# Exploring an antibody interface with a DUF4406 protein

The starting design is an antibody Fv that sits against a mostly helical face of a DUF4406 domain-containing protein from an unclassified Flavobacterium.

Target: MKQSIYIAGKVTGLDFEEVTAKFQEAETMLLEQNWKTIVNPIKLINNPAEEWHTAMEKCLAALTNCEAIYMLPCSVDSPGAKLELQFAMDNNIDIYYELENLEVEPEIL

Starting design: VH: QVQLQQPGAELVKPGASVKLSCKASGYTFTSSLINWVKQRPGQGLEWIGNVNPKRGRTNYNEKFKNKATLTVDTSSSTAYMQLSSLTSDDSAFYYCVREYILIFEYWGQGTLVTVSA VL: EIVMTQAAPSVPVTPGESVSISCRSSKSFGADFSYFGLNWFLQRPGQSPQLLIYRMSIRYSGVPDRFSGSGSETAFTLRTSRVEAEDVGVYYCMQTLQGVATFGSGTKLELK

The predicted pose of the binder on its target:
């Protein structure tokens, strides 16, 4: 059963309103796919001026409680998303990628 | 309150196998990785591998892939490491360690395995 | 493959002295990745290792404030000021990224 999923993507250096909308769209789609708990880091941090290490600590604490991570296409250029992806691989968290058809290829360890 | 309980010692014969236990208490067992670490007397620390108790998935140091087998029993909150085909090189302390978000926070007291004819 | 090098196998010190212990990783994943995965441990004689520093520089609960950590992408330093007898033991650095944990070779702190 789909329980908990964390949304990863690029935040730093982008317009906050555009980032918020992008993550909200992903959250809405994951709700429609019957994920019980969706962790949206924009809502989790809710402070665009928060220091990066402090924000990342909170994000990793939330991610470690999730069974899956959902990688937005923009994550390829995000140091934070790359760290979250590596953490997910190291901790056997299922990895989903946003694709054109919303089909995700999980990396099962 | 967090504790990882390990037996103090195991005496085993060459060629045999031994199964070491690590009983966790004081936290949600499935919330963290359990790592295993080898230390020969008077020597440094060597990572063996880890297990994710939530899914039973494992990662191994390549050096130990054919020596160690890591398992869990979530009903008893216990992690296990089986060491096979024992030799004198396997005589060491073996620690279990709780890892929370890349932090080796809590260490068991270690089990001294002695391989002796 | 990551190798963690502690160049000094032992450091003799006089009580009350300040000492620094160095650690270097053979591979860089960027300063931010190193920050999250870098731990320091003290193993006192006859005991299991205990966590001193995590996130490169944050003291674990109950660790005296005379201990501090710092570093960059591949070079890390543990410092203790006003060394006490209870600080005797072996200090290990460790990095936990890339699906493995890698310990340094250890630096023994000895009182003269």
């Amino acid at each position: 059963m789909k329980q908990s999923i964390y949304i990863a993507g690029k935040v730093t250096g982008l317009d906050f309103e555009e980032v918020t909308a992008k993550f909200q769209e992903a959250e809405t789609m994951l709700l429609e796919q019957n994920w019980k708990t969706i962790v949206n880091p924009i809502k989790l941090i809710n402070n665009p001026a928060e220091e990066w290490h402090t924000a990342m600590e909170k994000c990793l604490a939330a991610l470690t409680n999730c069974e899956a991570i959902y990688m937005l296409p923009c994550s390829v250029d995000s140091p934070g998303a790359k760290l979250e992806l590596q953490f997910a691989m190291d901790n056997n968290i299922d990895i989903y990628y946003e694709l054109e058809n919303l089909e995700v290829e999980p990396e099962i360890l | 309150q967090v504790q990882l309980q390990q037996p103090g010692a195991e005496l085993v014969k060459p060629g045999a196998s031994v199964k070491l236990s690590c009983k966790a208490s004081g936290y949600t067992f499935t919330s963290s990785l359990i790592n295993w670490v080898k230390q020969r007397p008077g020597q440094g620390l060597e990572w063996i591998g880890n297990v994710n108790p939530k899914r039973g998935r494992t990662n191994y140091n390549e050096k130990f892939k054919n020596k160690a087998t890591l398992t869990v029993d979530t009903s008893s909150s216990t992690a296990y490491m089986q060491l096979s085909s024992l030799t004198s090189d396997d005589s060491a302390f073996y620690y279990c360690v709780r890892e929370y978000i890349l932090i080796f926070e809590y260490w068991g007291q270690g089990t001294l395995v002695t391989v002796s004819a | 493959e990551i190798v963690m090098t502690q160049a000094a196998p032992s450091v003799p010190v006089t009580p009350g002295e300040s000492v620094s212990i160095s650690c270097r990783s053979s591979k860089s994943f960027g300063a931010d990745f190193s920050y999250f995965g870098l731990n320091w441990f003290l193993q006192r004689p006859g005991q299991s290792p205990q966590l001193l520093i995590y996130r490169m520089s944050i003291r674990y609960s109950g660790v005296p404030d005379r201990f501090s950590g710092s570093g960059s992408e591949t070079a890390f330093t543990l410092r203790t000021s006003r060394v006490e007898a209870e600080d005797v033991g072996v200090y290990y650095c460790m990095q936990t990224l890339q699906g493995v944990a890698t310990f340094g070779s250890g630096t023994k702190l000895e009182l003269k």

HC and LC mark the binder's heavy and light chains, each numbered sequentially. LC Phe36 and HC Ile101 cover a hydrophobic patch around target Leu60, while LC Arg55 and HC Arg55 form salt bridges with target Glu57 and Asp94, respectively. All structures and outcomes here are computed predictions, not measurements.

## Candidate 1

LC Asp32 touches target Trp52, LC Phe36 covers the hydrophobic patch, and the LC Gly99 backbone hydrogen-bonds to target Asp90. What does LC Asp32→Ser/Phe36→Tyr/Gly99→Tyr do?

Result: The modelled interface deteriorates sharply, leaving no reliable pose. Either tyrosine might crowd its site, but no contacts are available to check.

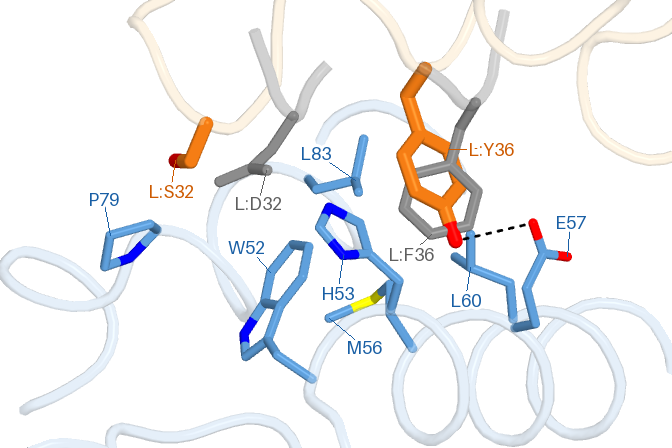
LC Phe36→Tyr/Asp32→Ser near target Trp52 and Leu60, with old side chains gray, new ones orange and target residues blue. In every panel, a dashed line is a polar contact in that particular model; a bond that most other predictions lack is treated as absent in the text.

## Candidate 2

HC Leu33 grazes target Asp90 and Asn91, and HC Ile101 rests on target Leu60, Ala61, Thr64 and Phe87. How does HC Leu33→Tyr/Ile101→Leu fare?

Result: It is predicted to bind worse. The tyrosine meets target Asn91 and the leucine keeps isoleucine's partners, so the contacts do not explain the decline.

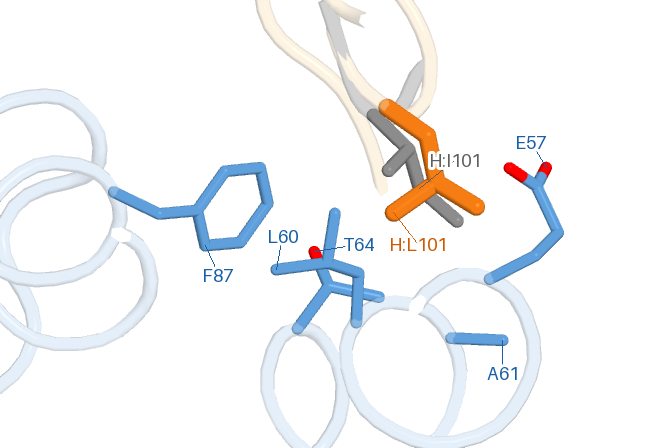
HC Ile101→Leu beside target Leu60, Ala61, Thr64 and Phe87.

## Candidate 3

LC Phe33 lies against target Leu83, joining HC Ile101 and LC Phe36 on the hydrophobic patch. What follows from HC Ile101→His/LC Phe33→Tyr/LC Phe36→Leu?

Result: The candidate underperforms badly in silico and cannot be placed with confidence. Added polarity and a lost ring may suit this greasy surface poorly.

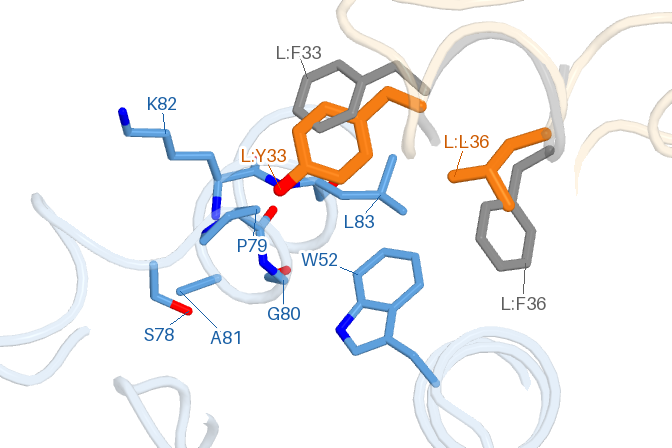
LC Phe33→Tyr/Phe36→Leu, laid onto the earlier pose, near target Trp52, Pro79 and Leu83.

## Candidate 4

HC Ser31 brushes target Thr64, and LC Arg55 pairs with target Glu57. What about HC Ser31→Met/LC Arg55→Lys?

Result: Predicted binding is far worse, and the pose is uncertain. Lysine keeps the charge but lacks arginine's forked hydrogen-bonding group; methionine's bulk could equally be responsible.

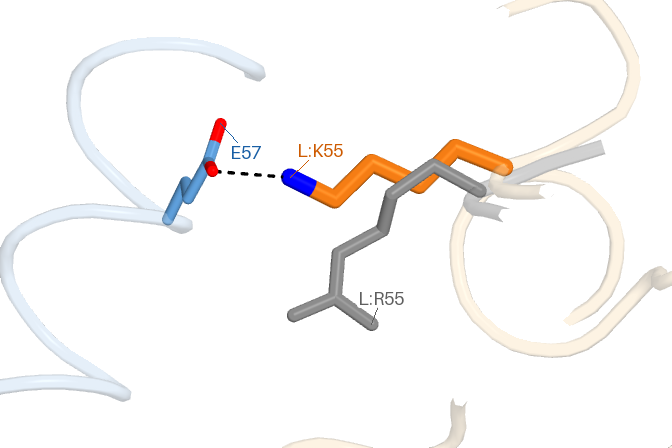
LC Arg55→Lys beside target Glu57.

## Candidate 5

LC Arg55 bridges to target Glu57, while LC Leu97 just reaches target Asp90. How does LC Arg55→Asp/Leu97→Ile compare?

Result: The pair is expected to reduce affinity. The aspartate hydrogen-bonds to target His53 and the isoleucine meets target Gln86, but HC Tyr100 and Ile101 leave target Thr64. Trading the salt bridge for a negative charge near target Glu57 is a likely cost.

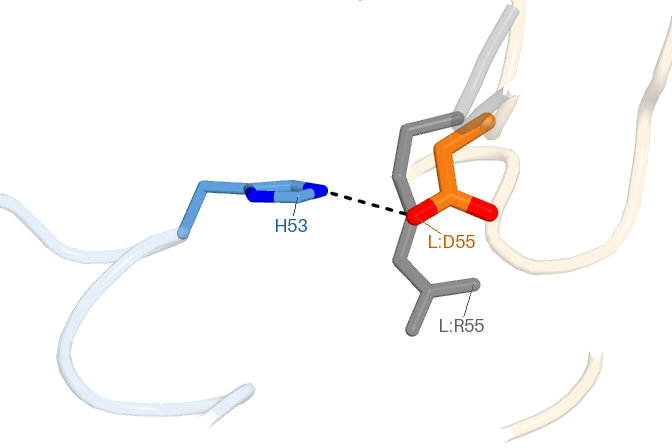
LC Arg55→Asp beside target His53, with the old binder laid onto the new pose.

## Candidate 6

HC Tyr100 leans on target Thr64, and LC Tyr35 on target His53. What happens with HC Tyr100→Arg/LC Tyr35→His?

Result: The modelled interface deteriorates greatly, with no dependable placement. The broad tyrosine rings may offer packing that these more polar replacements cannot match.

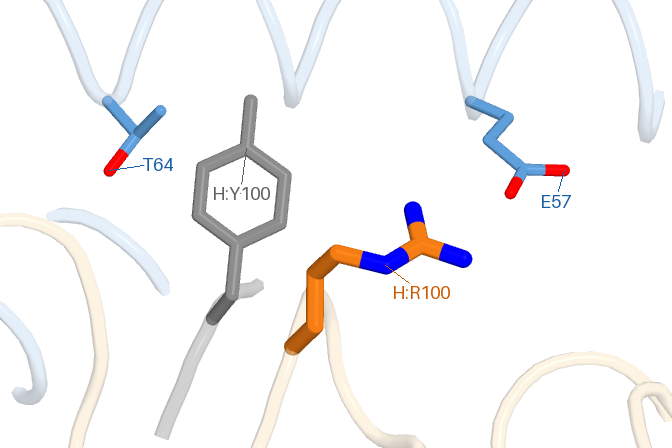
HC Tyr100→Arg near target Glu57 and Thr64.

## Candidate 7

HC Leu102 contacts target Phe87, and the LC Gly99 backbone bonds to target Asp90. Where does HC Leu102→Gly/LC Gly99→Arg lead?

Result: It is predicted to bind far worse, and no credible pose emerges. One edit removes hydrophobic surface, while the other may add bulk where the backbone approaches closely.

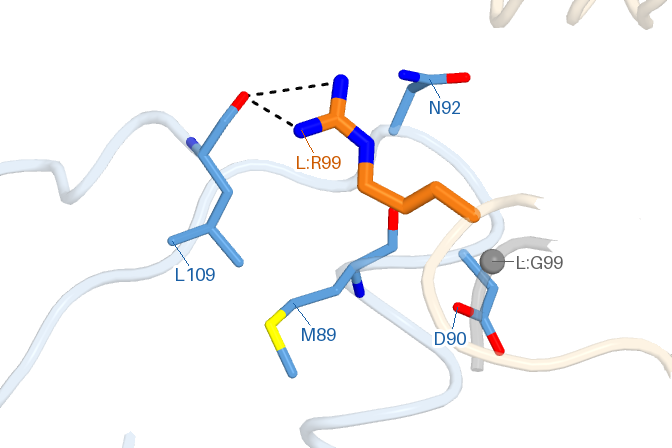
LC Gly99→Arg near target Met89, Asp90 and Asn92.

## Candidate 8

HC Tyr100 and LC Tyr35 touch target Thr64 and His53, while LC Gln98 meets target Gln86 and Asp90. What comes of HC Tyr100→Trp/LC Tyr35→Phe/LC Gln98→Asp?

Result: Expected affinity falls steeply, and the pose is unresolved. The new aspartate might repel target Asp90, though either ring change could contribute.

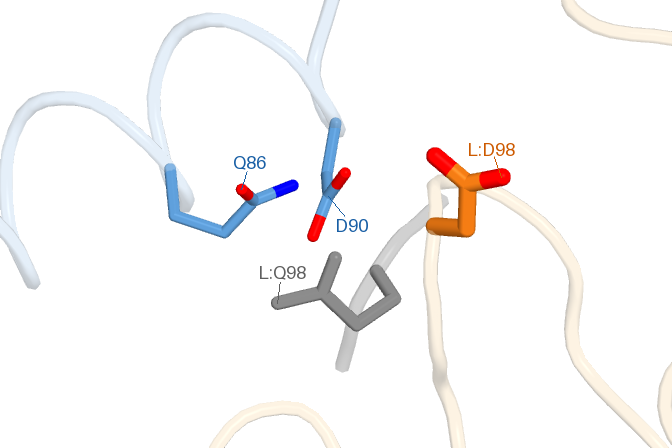
LC Gln98→Asp beside target Gln86 and Asp90.

## Candidate 9

HC Ser32 and LC Ala31 make no lasting target contact, whereas LC Asp32 touches target Trp52. What does HC Ser32→Ala/LC Ala31→Pro/LC Asp32→Glu do?

Result: The modelled interface improves, and this becomes the working design. The longer glutamate reaches target Pro79 as well as Trp52. Alanine and proline make no steady contact but may stabilize their loops; no edit can be credited alone.

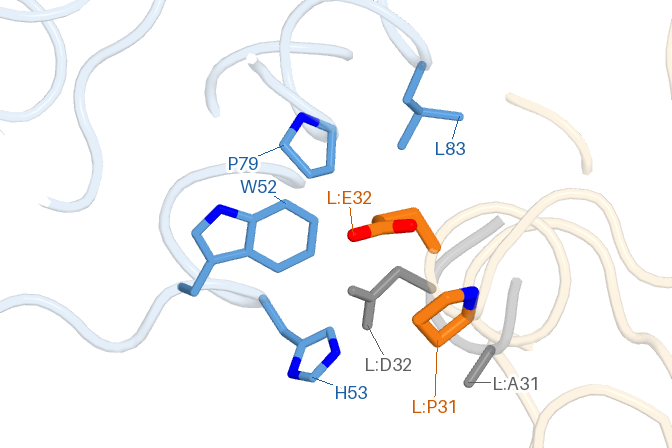
LC Asp32→Glu/Ala31→Pro near target Trp52 and Pro79.

## Candidate 10

HC Asn52 hydrogen-bonds to target Asn92 and the Asn91 backbone, and HC Arg55 engages target Asn92 and Asp94. How does HC Asn52→Tyr/Arg55→Lys fare?

Result: It heavily underperforms the working design in silico. Lysine preserves arginine's contacts, but tyrosine merely rests against both target asparagines, and HC Leu102 leaves target Phe87. The lost hydrogen bonds plausibly contribute.

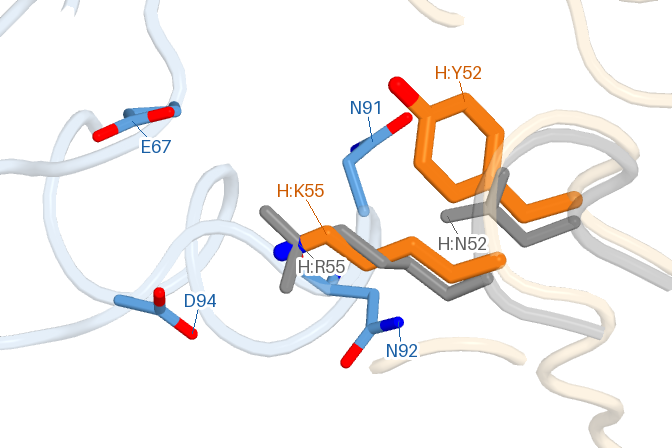
HC Arg55→Lys/Asn52→Tyr near target Asn91, Asn92 and Asp94.

## Candidate 11

HC Asn52 bonds to target Asn91 and Asn92, and LC Tyr35 lies on target His53. What about two smaller side chains, HC Asn52→Ser/LC Tyr35→Ser?

Result: Binding is predicted to be far worse. LC Ser35 hydrogen-bonds to target His53, but HC Ser52 has no steady partner, and HC packing against target Thr64 and Phe87 diminishes. Serine may be too small to support the same fit.

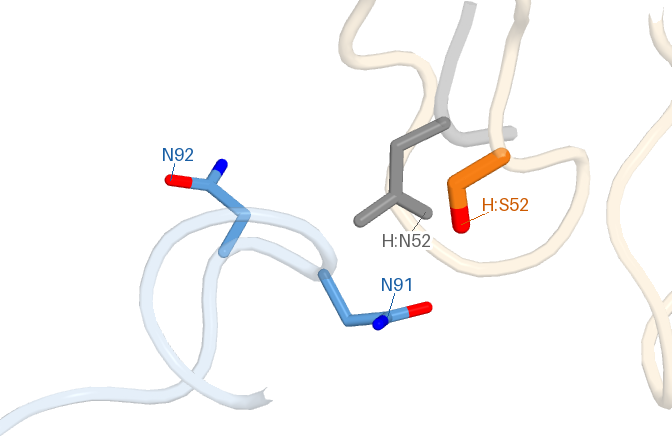
HC Asn52→Ser beside target Asn91 and Asn92.

## Candidate 12

HC Leu102 sits against target Phe87, and LC Gln98 against target Gln86. What follows from HC Leu102→Tyr/LC Gln98→Gly?

Result: The pair is expected to enhance affinity and is carried forward. Tyrosine retains target Phe87 and hydrogen-bonds to target Asp90, as does the glycine backbone. A ring tipped with a hydroxyl seems suited to neighbouring aromatic and acidic residues, though glycine may share the credit.

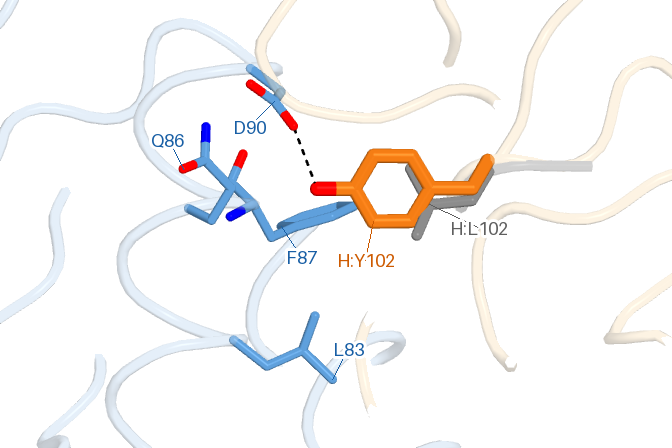
HC Leu102→Tyr near target Phe87 and Asp90.

## Candidate 13

HC Arg57 touches target Asn92, and the LC Gly98 backbone bonds to target Asp90. How does HC Arg57→Ile/LC Gly98→His compare?

Result: It outperforms the working design in silico and replaces it. Isoleucine keeps the contact with target Asn92, while histidine trades the backbone bond for packing and a hydrogen bond with target Gln86. That added side chain may help, as may shedding a flexible arginine.

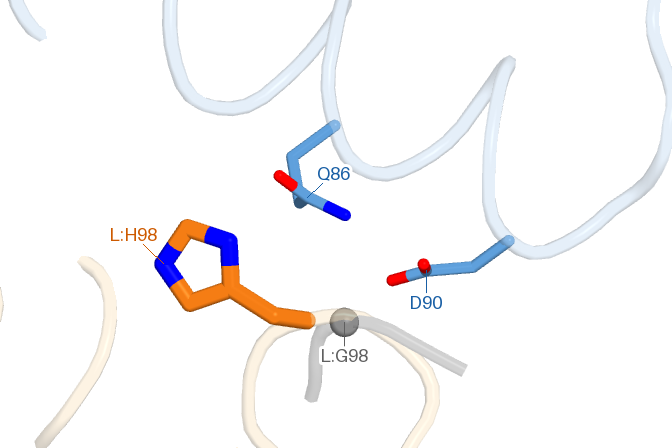
LC Gly98→His beside target Gln86 and Asp90.

## Candidate 14

LC Tyr35 rests on target His53, and LC Arg55 pairs with target Glu57. What happens with LC Tyr35→Leu/Arg55→Lys?

Result: The modelled interface deteriorates severely. Both replacements keep their partners, salt bridge included, although LC Phe36 loses target Glu57 and LC Phe33 gains target Lys82. These modest shifts hardly explain so large a drop.

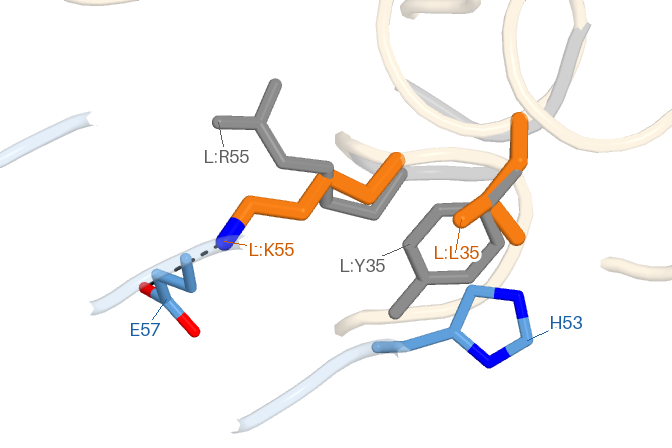
LC Arg55→Lys/Tyr35→Leu beside target His53 and Glu57.

## Candidate 15

HC Tyr100 contacts target Thr64, while HC Tyr102 packs and hydrogen-bonds with target Phe87 and Asp90. Where does HC Tyr100→Asp/Tyr102→Arg lead?

Result: It is expected to reduce affinity greatly. Arginine keeps target Phe87 and forms a salt bridge with target Asp90, but aspartate finds no stable partner. HC Asn52 loses its bond to target Asn91, and HC Arg55 its bridge to target Asp94. These losses apparently outweigh the new charge pair.

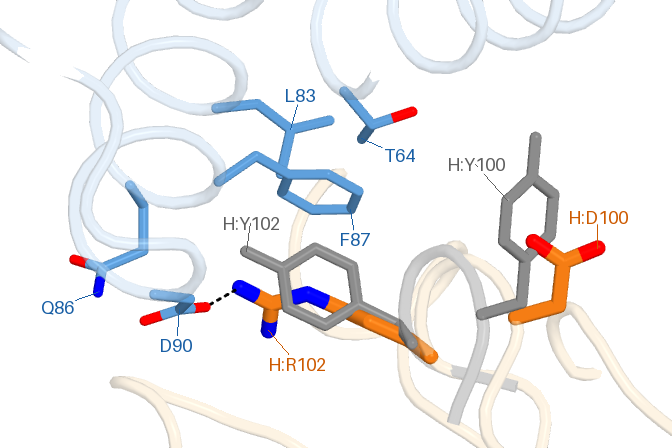
HC Tyr102→Arg/Tyr100→Asp near target Thr64, Phe87 and Asp90.

## Candidate 16

LC Glu32 touches target Trp52 and Pro79, LC Leu97 has no steady partner, and LC His98 hydrogen-bonds to target Gln86. What does LC Glu32→Asp/Leu97→Val/His98→Gln do?

Result: Predicted binding is essentially unchanged, so the working design stays. Packing with target Trp52 and Gln86 remains, and valine makes no steady contact. The target Pro79 contact and Gln86 hydrogen bond disappear, suggesting neither is essential.

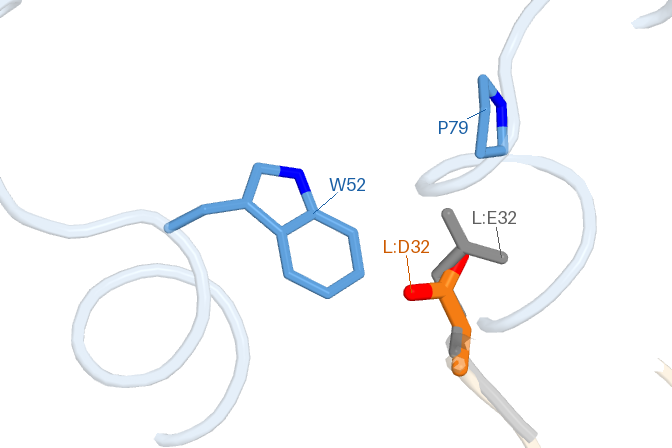
LC Glu32→Asp beside target Trp52 and Pro79.

## Candidate 17

HC Asn52 bonds to target Asn91 and Asn92, and LC Phe36 spans target Trp52, Met56, Glu57, Leu60 and Leu83. How does HC Asn52→Ser/LC Phe36→Leu fare?

Result: It is predicted to bind worse. Serine keeps the bond to the target Asn91 backbone but not the one to Asn92, and leucine reaches only target Leu60 and Leu83. New HC contacts elsewhere apparently fail to compensate.

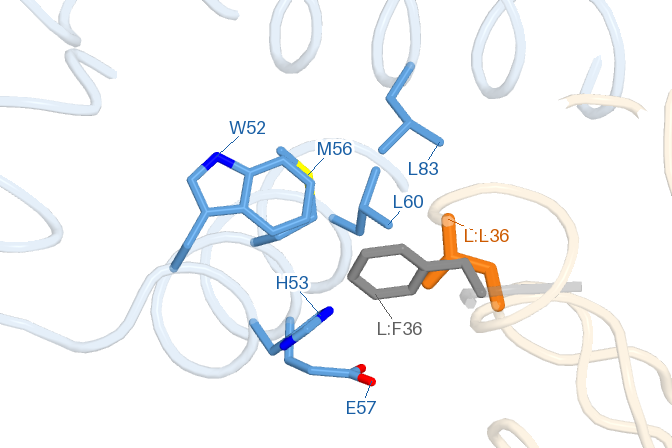
LC Phe36→Leu near target Trp52, Met56, Leu60 and Leu83.

## What this target wants

The best design is candidate 13, predicted to bind far better than the start, with a confidently modelled interface. It carries HC Ser32→Ala/Arg57→Ile/Leu102→Tyr and LC Ala31→Pro/Asp32→Glu/Gln98→His.

Final design: VH: QVQLQQPGAELVKPGASVKLSCKASGYTFTSALINWVKQRPGQGLEWIGNVNPKRGITNYNEKFKNKATLTVDTSSSTAYMQLSSLTSDDSAFYYCVREYIYIFEYWGQGTLVTVSA VL: EIVMTQAAPSVPVTPGESVSISCRSSKSFGPEFSYFGLNWFLQRPGQSPQLLIYRMSIRYSGVPDRFSGSGSETAFTLRTSRVEAEDVGVYYCMQTLHGVATFGSGTKLELK

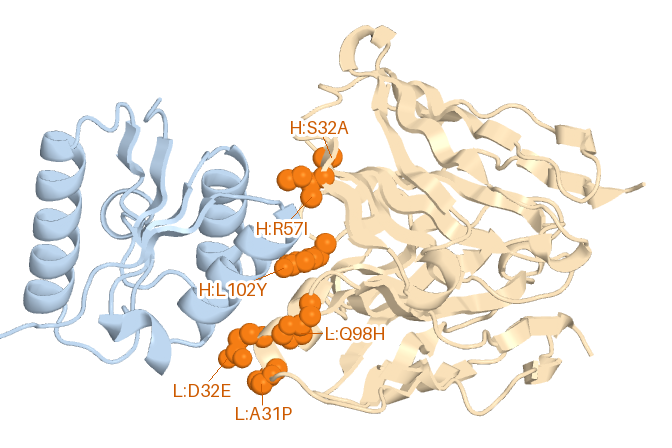
The final complex, with the target pale blue, the binder pale orange and side chains that differ from the start as orange spheres.

The predictions favor a hydrophobic centre, with LC Phe33, LC Phe36 and HC Ile101 covering target Leu60, Leu83 and Phe87 between them. Around it they favor tyrosines: LC Tyr35 on target His53, HC Tyr100 on target Thr64, and HC Tyr102 across target Phe87 and Asp90. The preferred polar anchors are HC Asn52 at target Asn91 and Asn92, LC Arg55 at target Glu57, HC Arg55 at target Asp94, and the LC Gly99 backbone at target Asp90.

LC position 32 appears to accept either acidic residue, and LC position 98 glutamine, glycine or histidine. The predictions disfavor candidates that put acids near target Glu57 or Asp90, enlarge LC Gly99, shrink the contacting rings, or replace HC Asn52 or LC Arg55, even with lysine for the latter. Because every candidate combines edits, each single-position preference remains an inference.